The target was a VOC domain-containing protein.

Target sequence: MAYRFDGLDHVQLAAPEGCEAEARKFFGGILGWEEIPKPATLQKRGGVWFQCGVHQVHIGVQRDFVPAAKAHPAFHVRNLDALRRHLLASGVQITDDDARAEEGVGRFYIHDPYGNRIEFMEKRVTDKRQ

Starting nanobody, numbered sequentially along the chain like the target: QVQLQESGGGLVQAGGSLRLSCAAAGRDFNVNVMGWFRQAPGKEREFVGTMILLSGHTYYADSVKGRFIISRDNAKNTVYLQMNSLKPEDTAVYYCAAGGFFSRDPEDYQYWGQGTQVTVSS

Computed backbone of the complex, before any changes:
């Protein structure tokens, strides 16, 4: 049988040692992602896991952590404008970007508390009334 | 639009300390990091350290790690560079920079101060 890729299982983001409380506040509290349990065999490594839609996001401890300048995940968001307003009201600074507007894509970037770049995007469709 | 102004440079003996300040005026909601670069004569600007404005987490070049500390005063929109255990090789013009994303590359930063001279005598 030939192999096949079925997409992503999860995204790993790195964060410093001791990051867990701040990660829960940001990813759980501000973004509203549900925390999910880590396997017992991984509990000693620190970090915290979240569910974002059908994918997991793992915040993993890296003792020598320094954020990447460019590498980042992009998350598809329904009602991107509502997320934008919520983040601004929560004190999260946003970098707007219209580079994909001709493709019908809205997007903006944030940093998480550790400096990881994160993209939020939405594919815009023409509203067709019936 | 953001204007940056450094202060606190000068002459200091090796082993000494100096604190630089970078005051930010104006507003750009796309600014998420503020940091420090330096340029010695005949060399390119090099990364010193940067603060993530959301959280206050800081990251440093290996050459200054443990000796330099970035801090800020949130009420004054000011970041500081505390330089301890200074060496002659720290002699440079120090620049404050602000940008949208963390980077060690000076070309990724949108706003710059005028620079302040730090001279470390042996």
């Amino acid at each position: 049988m030939a192999y096949r890729f079925d997409g992503l299982d999860h995204v790993q983001l790195a964060a410093p040692e001791g990051c867990e409380a701040e990660a829960r506040k940001f990813f759980g509290g501000i973004l509203g992602w549900e925390e999910i349990p880590k396997p017992a065999t991984l509990q000693k490594r620190g970090g915290v896991w979240f569910q974002c839609g059908v994918h997991q996001v793992h915040i993993g401890v890296q003792r020598d952590f320094v954020p990447a300048a460019k590498a980042h995940p992009a998350f598809h968001v329904r009602n991107l404008d509502a997320l934008r307003r919520h983040l601004l009201a929560s004190g999260v600074q946003i970098t707007d970007d219209d580079a994909r507007a001709e493709e019908g894509v809205g997007r903006f970037y944030i940093h998480d508390p550790y400096g990881n770049r994160i993209e939020f995007m939405e594919k815009r469709v023409t509203d067709k009334r019936q | 639009q953001v204007q940056l102004q450094e202060s606190g440079g000068g002459l200091v003996q090796a082993g000494g300390s100096l604190r630089l300040s970078c005051a930010a005026a104006g507003r750009d909601f796309n600014v998420n990091v503020m940091g420090w670069f330096r340029q010695a004569p005949g060399k390119e600007r090099e990364f010193v350290g940067t603060m993530i404005l959301l959280s206050g987490h800081t990251y440093y070049a290996d050459s200054v790690k443990g000796r330099f500390i970035i801090s800020r005063d949130n009420a004054k929109n000011t970041v500081y560079l505390q330089m301890n255990s200074l060496k002659p090789e720290d002699t440079a013009v120090y620049y404050c920079a602000a940008g949208g994303f963390f980077s060690r590359d000076p070309e990724d930063y949108q706003y710059w101060g005028q620079g302040t001279q730090v001279t470390v005598s042996s």

All structures here, and every gain, loss or lack of change, were computed rather than measured.

## Mutant 1: N30L

N30L left the nanobody about as likely to bind, by the model. In CDR1, N30 had rested against target T95, whereas the leucine only grazed target Q93 and I94. Giving up that contact at no evident cost suggested that the asparagine contributed little. The starting design remained the template.

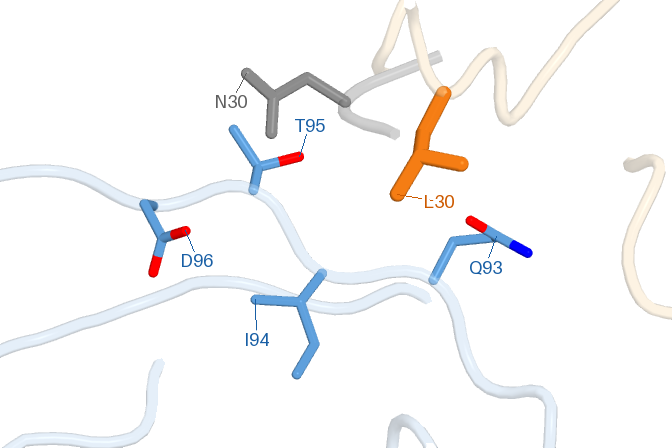
N30L near target Q93, I94, T95 and D96, with the old side chain in gray, the new one in orange and target residues in blue. Each close-up shows one of several predicted models, with close polar atoms joined by dashes; some don't hold up in repeat predictions, and the text doesn't count them.

## Mutant 2: S103L

With S103L, predicted binding became much less likely. S103 in CDR3 had only brushed target A69, and the mutant could not be placed reliably on the target. Leucine may have been too bulky there or disturbed the loop, but so faint a contact did not explain the loss.

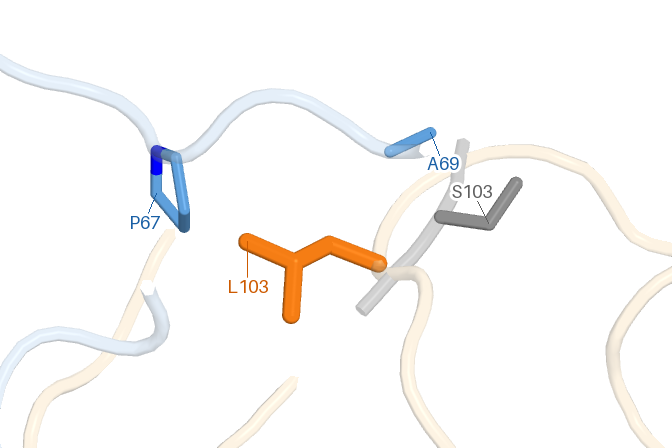
S103L, laid onto the template's pose, beside target P67 and A69.

## Mutant 3: S55D + Y59F + F101E

The model judged S55D + Y59F + F101E far less likely to bind and found no convincing orientation for it. In the template's CDR2, S55 had hydrogen-bonded to the backbone of target P113. Y59 had lain against target F65, V66, P67 and Y114, hydrogen-bonding to the Y114 backbone. F101 in CDR3 had covered target T95, Y109, H111 and R117.

Phenylalanine lacks tyrosine's hydroxyl, aspartate is a poor partner for a backbone carbonyl, and glutamate replaces a broad ring with a charge. Any of these could have been responsible.

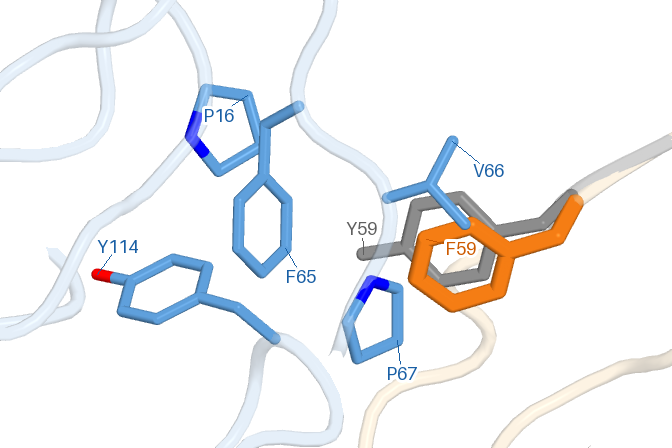
Y59F, laid onto the template's pose, with target P16, F65, V66, P67 and Y114.

## Mutant 4: Y59K + F102Y

Y59K + F102Y was also much less likely to bind, by the model, and its placement was uncertain. F102 in CDR3 had sat against target V66 and P67 while its backbone hydrogen-bonded to target H111. Both substitutions brought polar groups toward the same greasy stretch, and lysine also removed a ring. Their effects could not be separated.

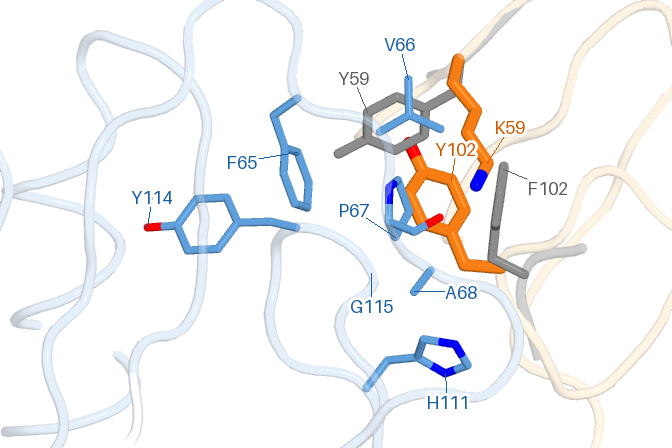
Y59K + F102Y, laid onto the template's pose, near target F65, V66, P67, H111 and Y114.

## Mutant 5: Y59T

Y59T alone sharply lowered the predicted likelihood of binding, leaving no dependable pose. Threonine has a hydroxyl, but is probably too short to reach the backbone of target Y114 or to cover F65, V66 and P67. This isolated the tyrosine as important and suggested that it contributed to the preceding two losses.

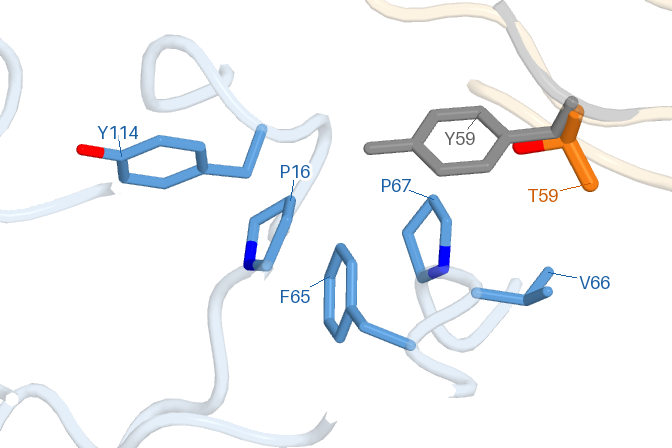
Y59T, laid onto the template's pose, with target P16, F65, V66, P67 and Y114.

## Mutant 6: F101Y

F101Y made binding far less likely in the model. Adding just a hydroxyl was enough to leave the complex without a trustworthy pose. I inferred that the site formed by target T95, Y109, H111 and R117 suited an unsubstituted ring, with little room or no good partner for an oxygen at its tip.

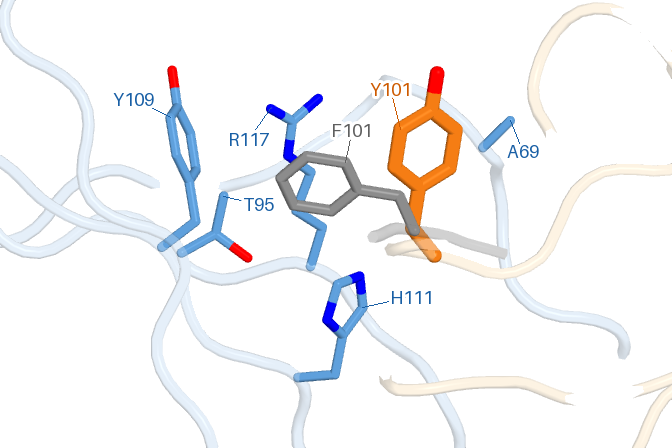
F101Y among target A69, T95, Y109, H111 and R117.

## Mutant 7: F29S + L54S + Y59M

For F29S + L54S + Y59M, the computed prospects of binding fell steeply, and no reliable placement emerged. F29 in CDR1 had merely skimmed target Q93 and I94, and L54 in CDR2 had sat loosely near target F26, V92 and P113. Methionine at 59 kept hydrophobic bulk but lost both ring and hydroxyl. Given Y59T, it was the likeliest cause, though the serines could not be cleared.

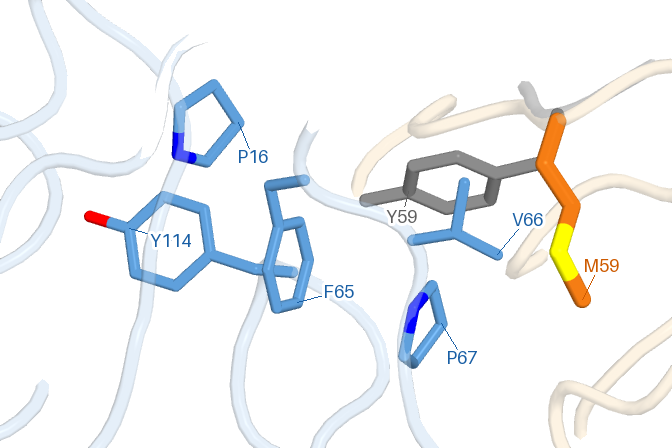
Y59M, laid onto the template's pose, with target P16, F65, V66, P67 and Y114.

## Mutant 8: I52K + L54I

The CDR2 pair I52K + L54I came out much less likely to bind, with no pose the model could settle on. I52 had lain against target G115, where the absence of a side chain lets a compact nonpolar group approach the backbone. A long, charged lysine plausibly fitted poorly there, although the altered branching at 54 may have added to the damage.

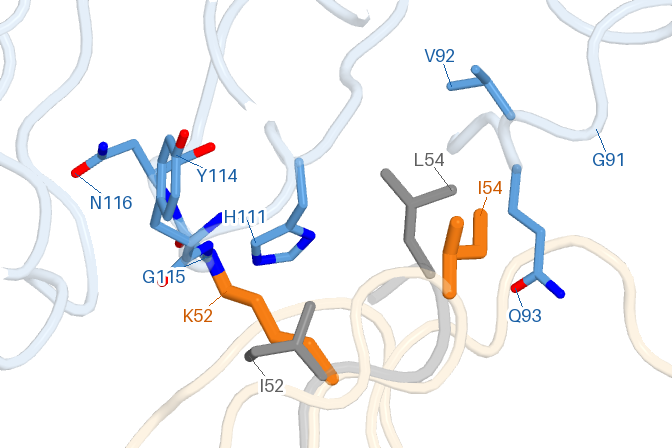
I52K + L54I, laid onto the template's pose, near target V92, H111, Y114 and G115.

## Mutant 9: F101I

By the model, F101I was far less likely to bind than the template. Its orientation was again unresolved. Isoleucine is hydrophobic but lacks the flat face that phenylalanine had presented to target Y109, H111 and R117. Together with F101Y, this suggested that the site was selective for shape as well as nonpolar character.

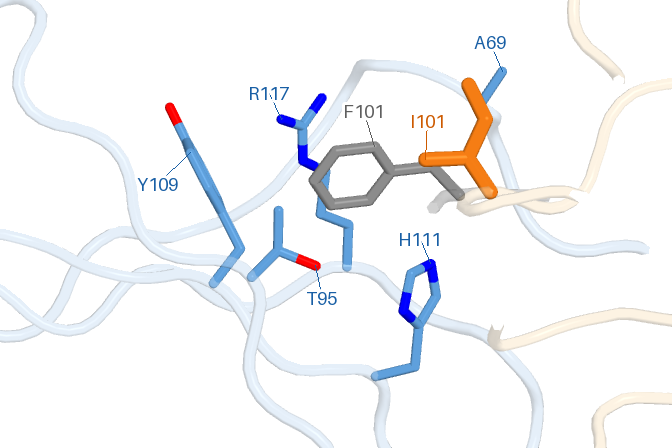
F101I among target A69, T95, Y109, H111 and R117.

## Mutant 10: G100A

G100A raised the predicted likelihood of binding. The CDR3 glycine had hardly reached target T95 and H111, but alanine rested against T95 and made a backbone hydrogen bond to H111. Binder L54 also settled onto target V92 and P113. The methyl group may have filled a small gap while restricting a flexible backbone next to F101. This mutant became the template.

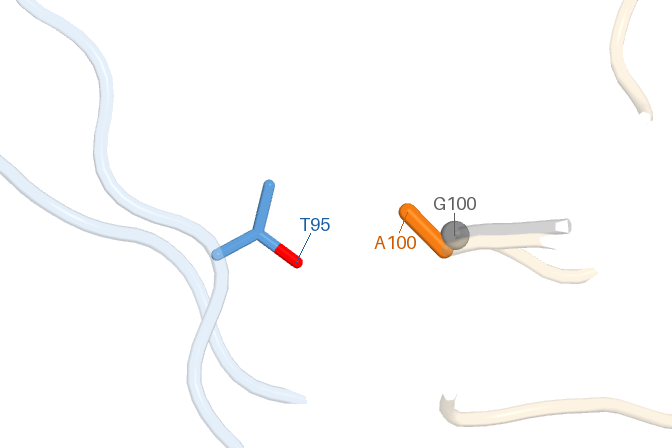
G100A beside target T95.

## Mutant 11: N32I + F101Y

N32I + F101Y was less likely to bind than the new template, according to the model. N32 in CDR1 had touched target Q93 and hydrogen-bonded to T95; isoleucine contacted Q93 and H111 but could not make that bond. Y101 kept target H111 and picked up A69, while leaving T95, Y109 and R117.

Binder L54 lost its hold on target F26, V92 and P113, and new backbone hydrogen bonds from binder F29 and V31 to target Q93 evidently did not compensate. The rearrangement fitted the earlier suspicion that tyrosine sat badly at 101, though N32I may have contributed.

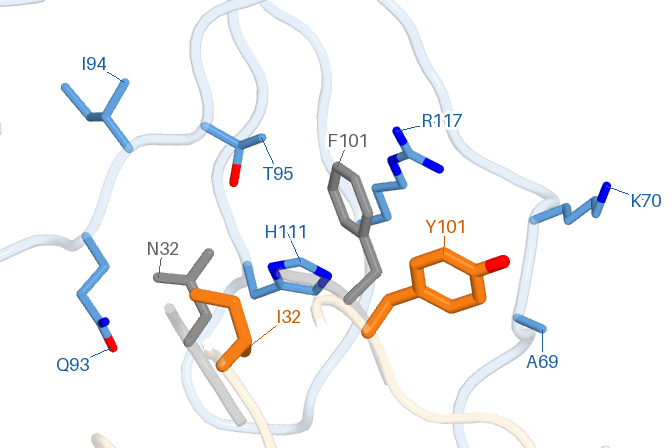
N32I + F101Y near target A69, Q93, T95, H111 and R117.

## Mutant 12: N30S + V31S

The model rated N30S + V31S more likely to bind. S30 only skirted target Q93, I94 and T95, giving up the asparagine's firmer contact with T95, and position 31 remained at the fringe of Q93. Binder N32, however, gained contact with target H111. Smaller side chains may have let CDR1 settle differently, but the contacts explained the gain only weakly. Both serines joined A100 in the template.

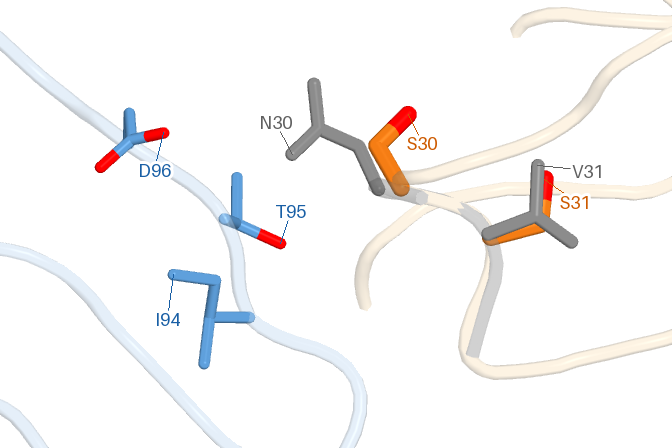
N30S + V31S near target I94, T95 and D96.

## Mutant 13: L54I

L54I on its own reduced the modelled chance of binding. Leucine had contacted target F26, V92 and P113, whereas isoleucine retained only V92. The two are the same size, so branching closer to the backbone probably kept isoleucine from spanning this hydrophobic patch.

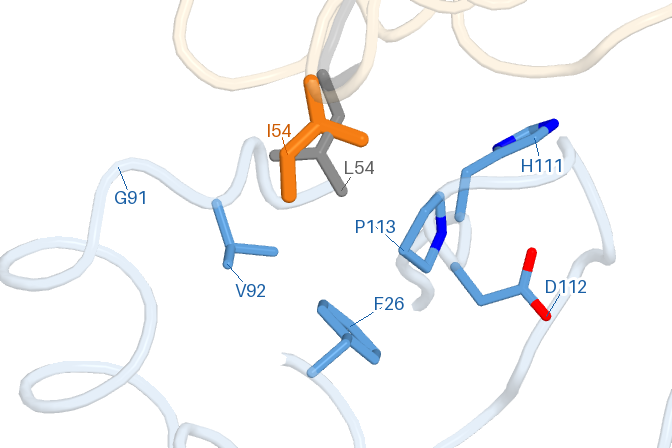
L54I near target F26, V92, H111 and P113.

## Mutant 14: S31Q + S55L

Binding was predicted to be less likely with S31Q + S55L. Q31 stayed as marginal to target Q93 as the serine had been. L55 touched target E22 and P113 but lost the hydrogen bond to the P113 backbone, and neighbouring L54 slipped off target V92. The contacts pointed to position 55, where a small hydroxyl seemed more useful than nonpolar bulk beside a carboxylate.

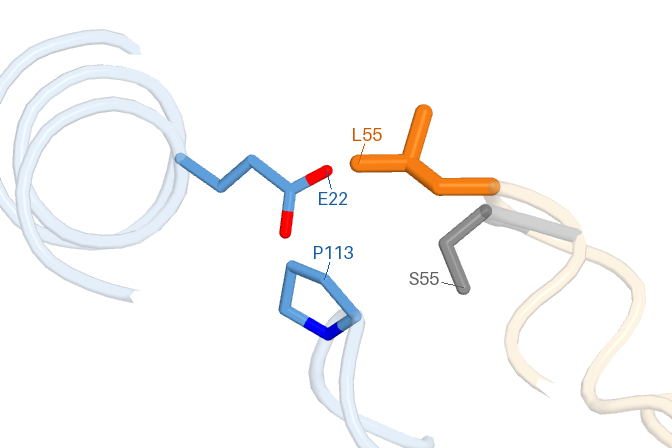
S55L beside target E22 and P113.

## Mutant 15: H57K + F101Q + F102Q

H57K + F101Q + F102Q was much less likely to bind in the model, which offered no credible pose. H57 in CDR2 had hydrogen-bonded to target E22 and leaned on Y114. Lysine might still have paired with E22, but the glutamines removed the CDR3 rings facing target V66, P67, Y109 and R117. The known sensitivity of binder F101 could have sufficed, so little could be concluded about the other positions.

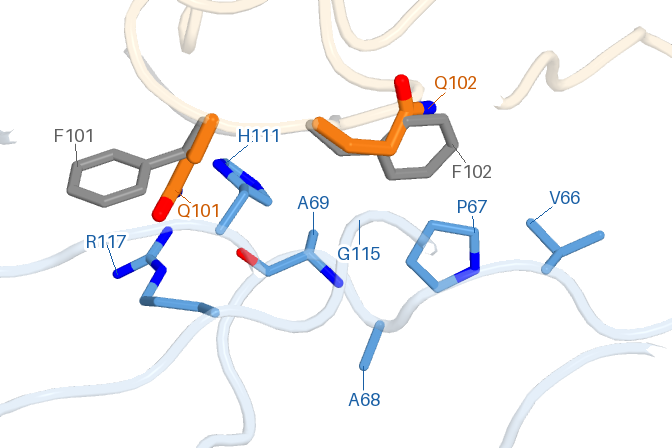
F101Q + F102Q, laid onto the template's pose, near target V66, P67, H111 and R117.

## Mutant 16: S55G + H57R

S55G + H57R caused a large drop in the computed likelihood of binding. R57 looked well placed, forming a salt bridge with target E22 and contacting P16 and Y114. Yet G55 lost both the hydrogen bond and the close contact with target P113, and binder L54 again left target V92. Glycine may have loosened CDR2, or arginine displaced it. Either way, gaining a salt bridge did not guarantee a better design.

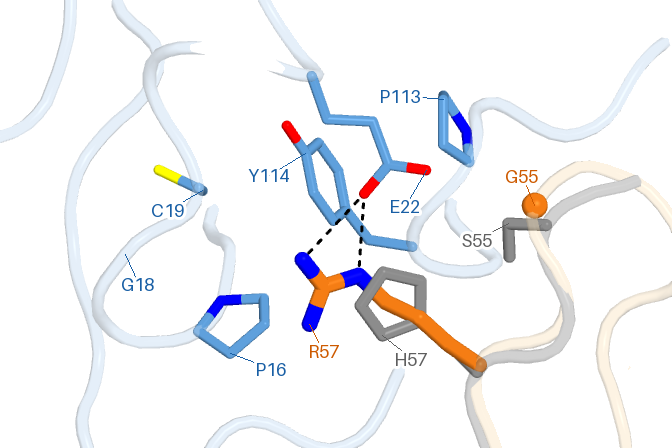
S55G + H57R near target P16, E22, P113 and Y114.

## Mutant 17: F29S + S31V + N32S

F29S + S31V + N32S was more likely to bind, by the model. Positions 29 and 31 stayed peripheral, near target Q93. At 32, serine exchanged the asparagine's hydrogen bond to target T95 for one to H111 and also contacted Q93. Binder S30 moved onto target T95, while the backbone bond from binder A100 to H111 disappeared.

The shorter polar side chain at 32 may have let CDR1 sit closer, though no substitution was isolated. The return of V31 suggested that serine there had not been essential. This mutant became the template.

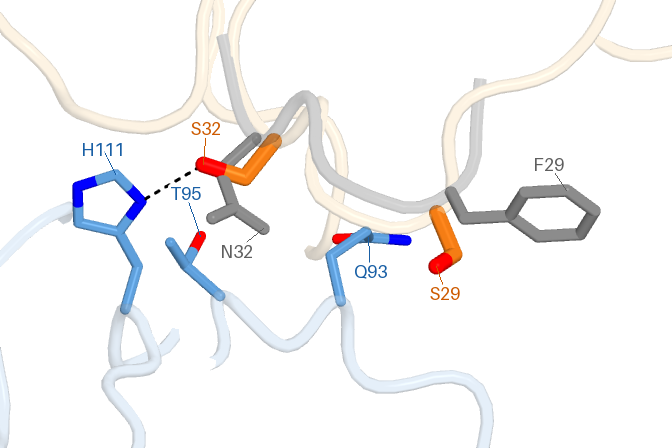
F29S + N32S near target Q93, T95 and H111.

## Mutant 18: S29D + I52M

With S29D + I52M, the model found binding far less likely. D29 remained only lightly in touch with target Q93 and I94, and M52 kept target G115 while adding H111. Those contacts did not account for the loss. A longer side chain at 52 may have crowded the interface, as suspected for lysine, or the new charge may have disturbed CDR1. The template was kept.

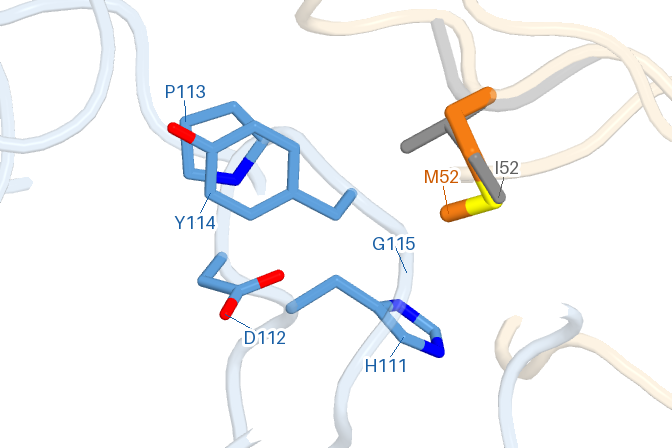
I52M near target H111, P113, Y114 and G115.

## The final design and the target's preferences

The best design was mutant 17, carrying F29S + N30S + N32S + G100A relative to the start. It had a confidently modelled interface and was predicted to be far more likely to bind than the starting nanobody.

Final sequence: QVQLQESGGGLVQAGGSLRLSCAAAGRDSSVSVMGWFRQAPGKEREFVGTMILLSGHTYYADSVKGRFIISRDNAKNTVYLQMNSLKPEDTAVYYCAAGAFFSRDPEDYQYWGQGTQVTVSS

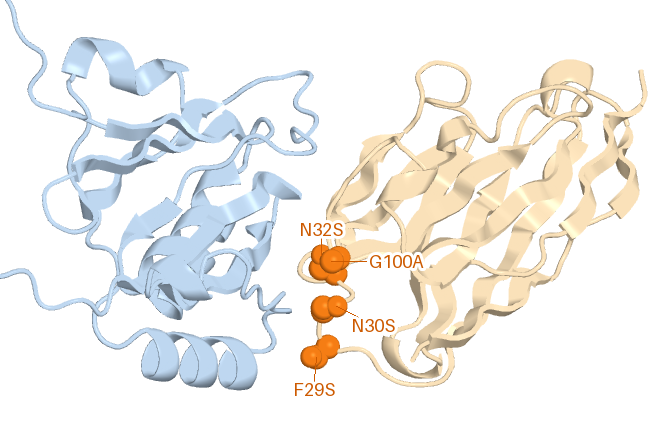
The final complex, with the target in pale blue, the binder in pale orange and side chains that differ from the start as orange spheres.

The predictions favored an interface carried by aromatic residues: binder Y59 across target F65, V66, P67 and Y114, and F101 against target T95, Y109, H111 and R117. Binder F102 completed the cover of target V66 and P67, though it was never changed alone. In CDR2, they favored leucine at 54 for the target's F26, V92 and P113 patch. Less directly, they supported a compact I52 over target G115, S55 bonding to the P113 backbone and H57 facing E22.

The predicted gains came from small residues beside this core: alanine at 100 against target T95, and a serine-rich CDR1 along target Q93 to T95, with S32 reaching H111. The predictions argued against replacing Y59 or F101, even with apparently similar residues, and against isoleucine at 54, leucine at 103 and probably long side chains at 52.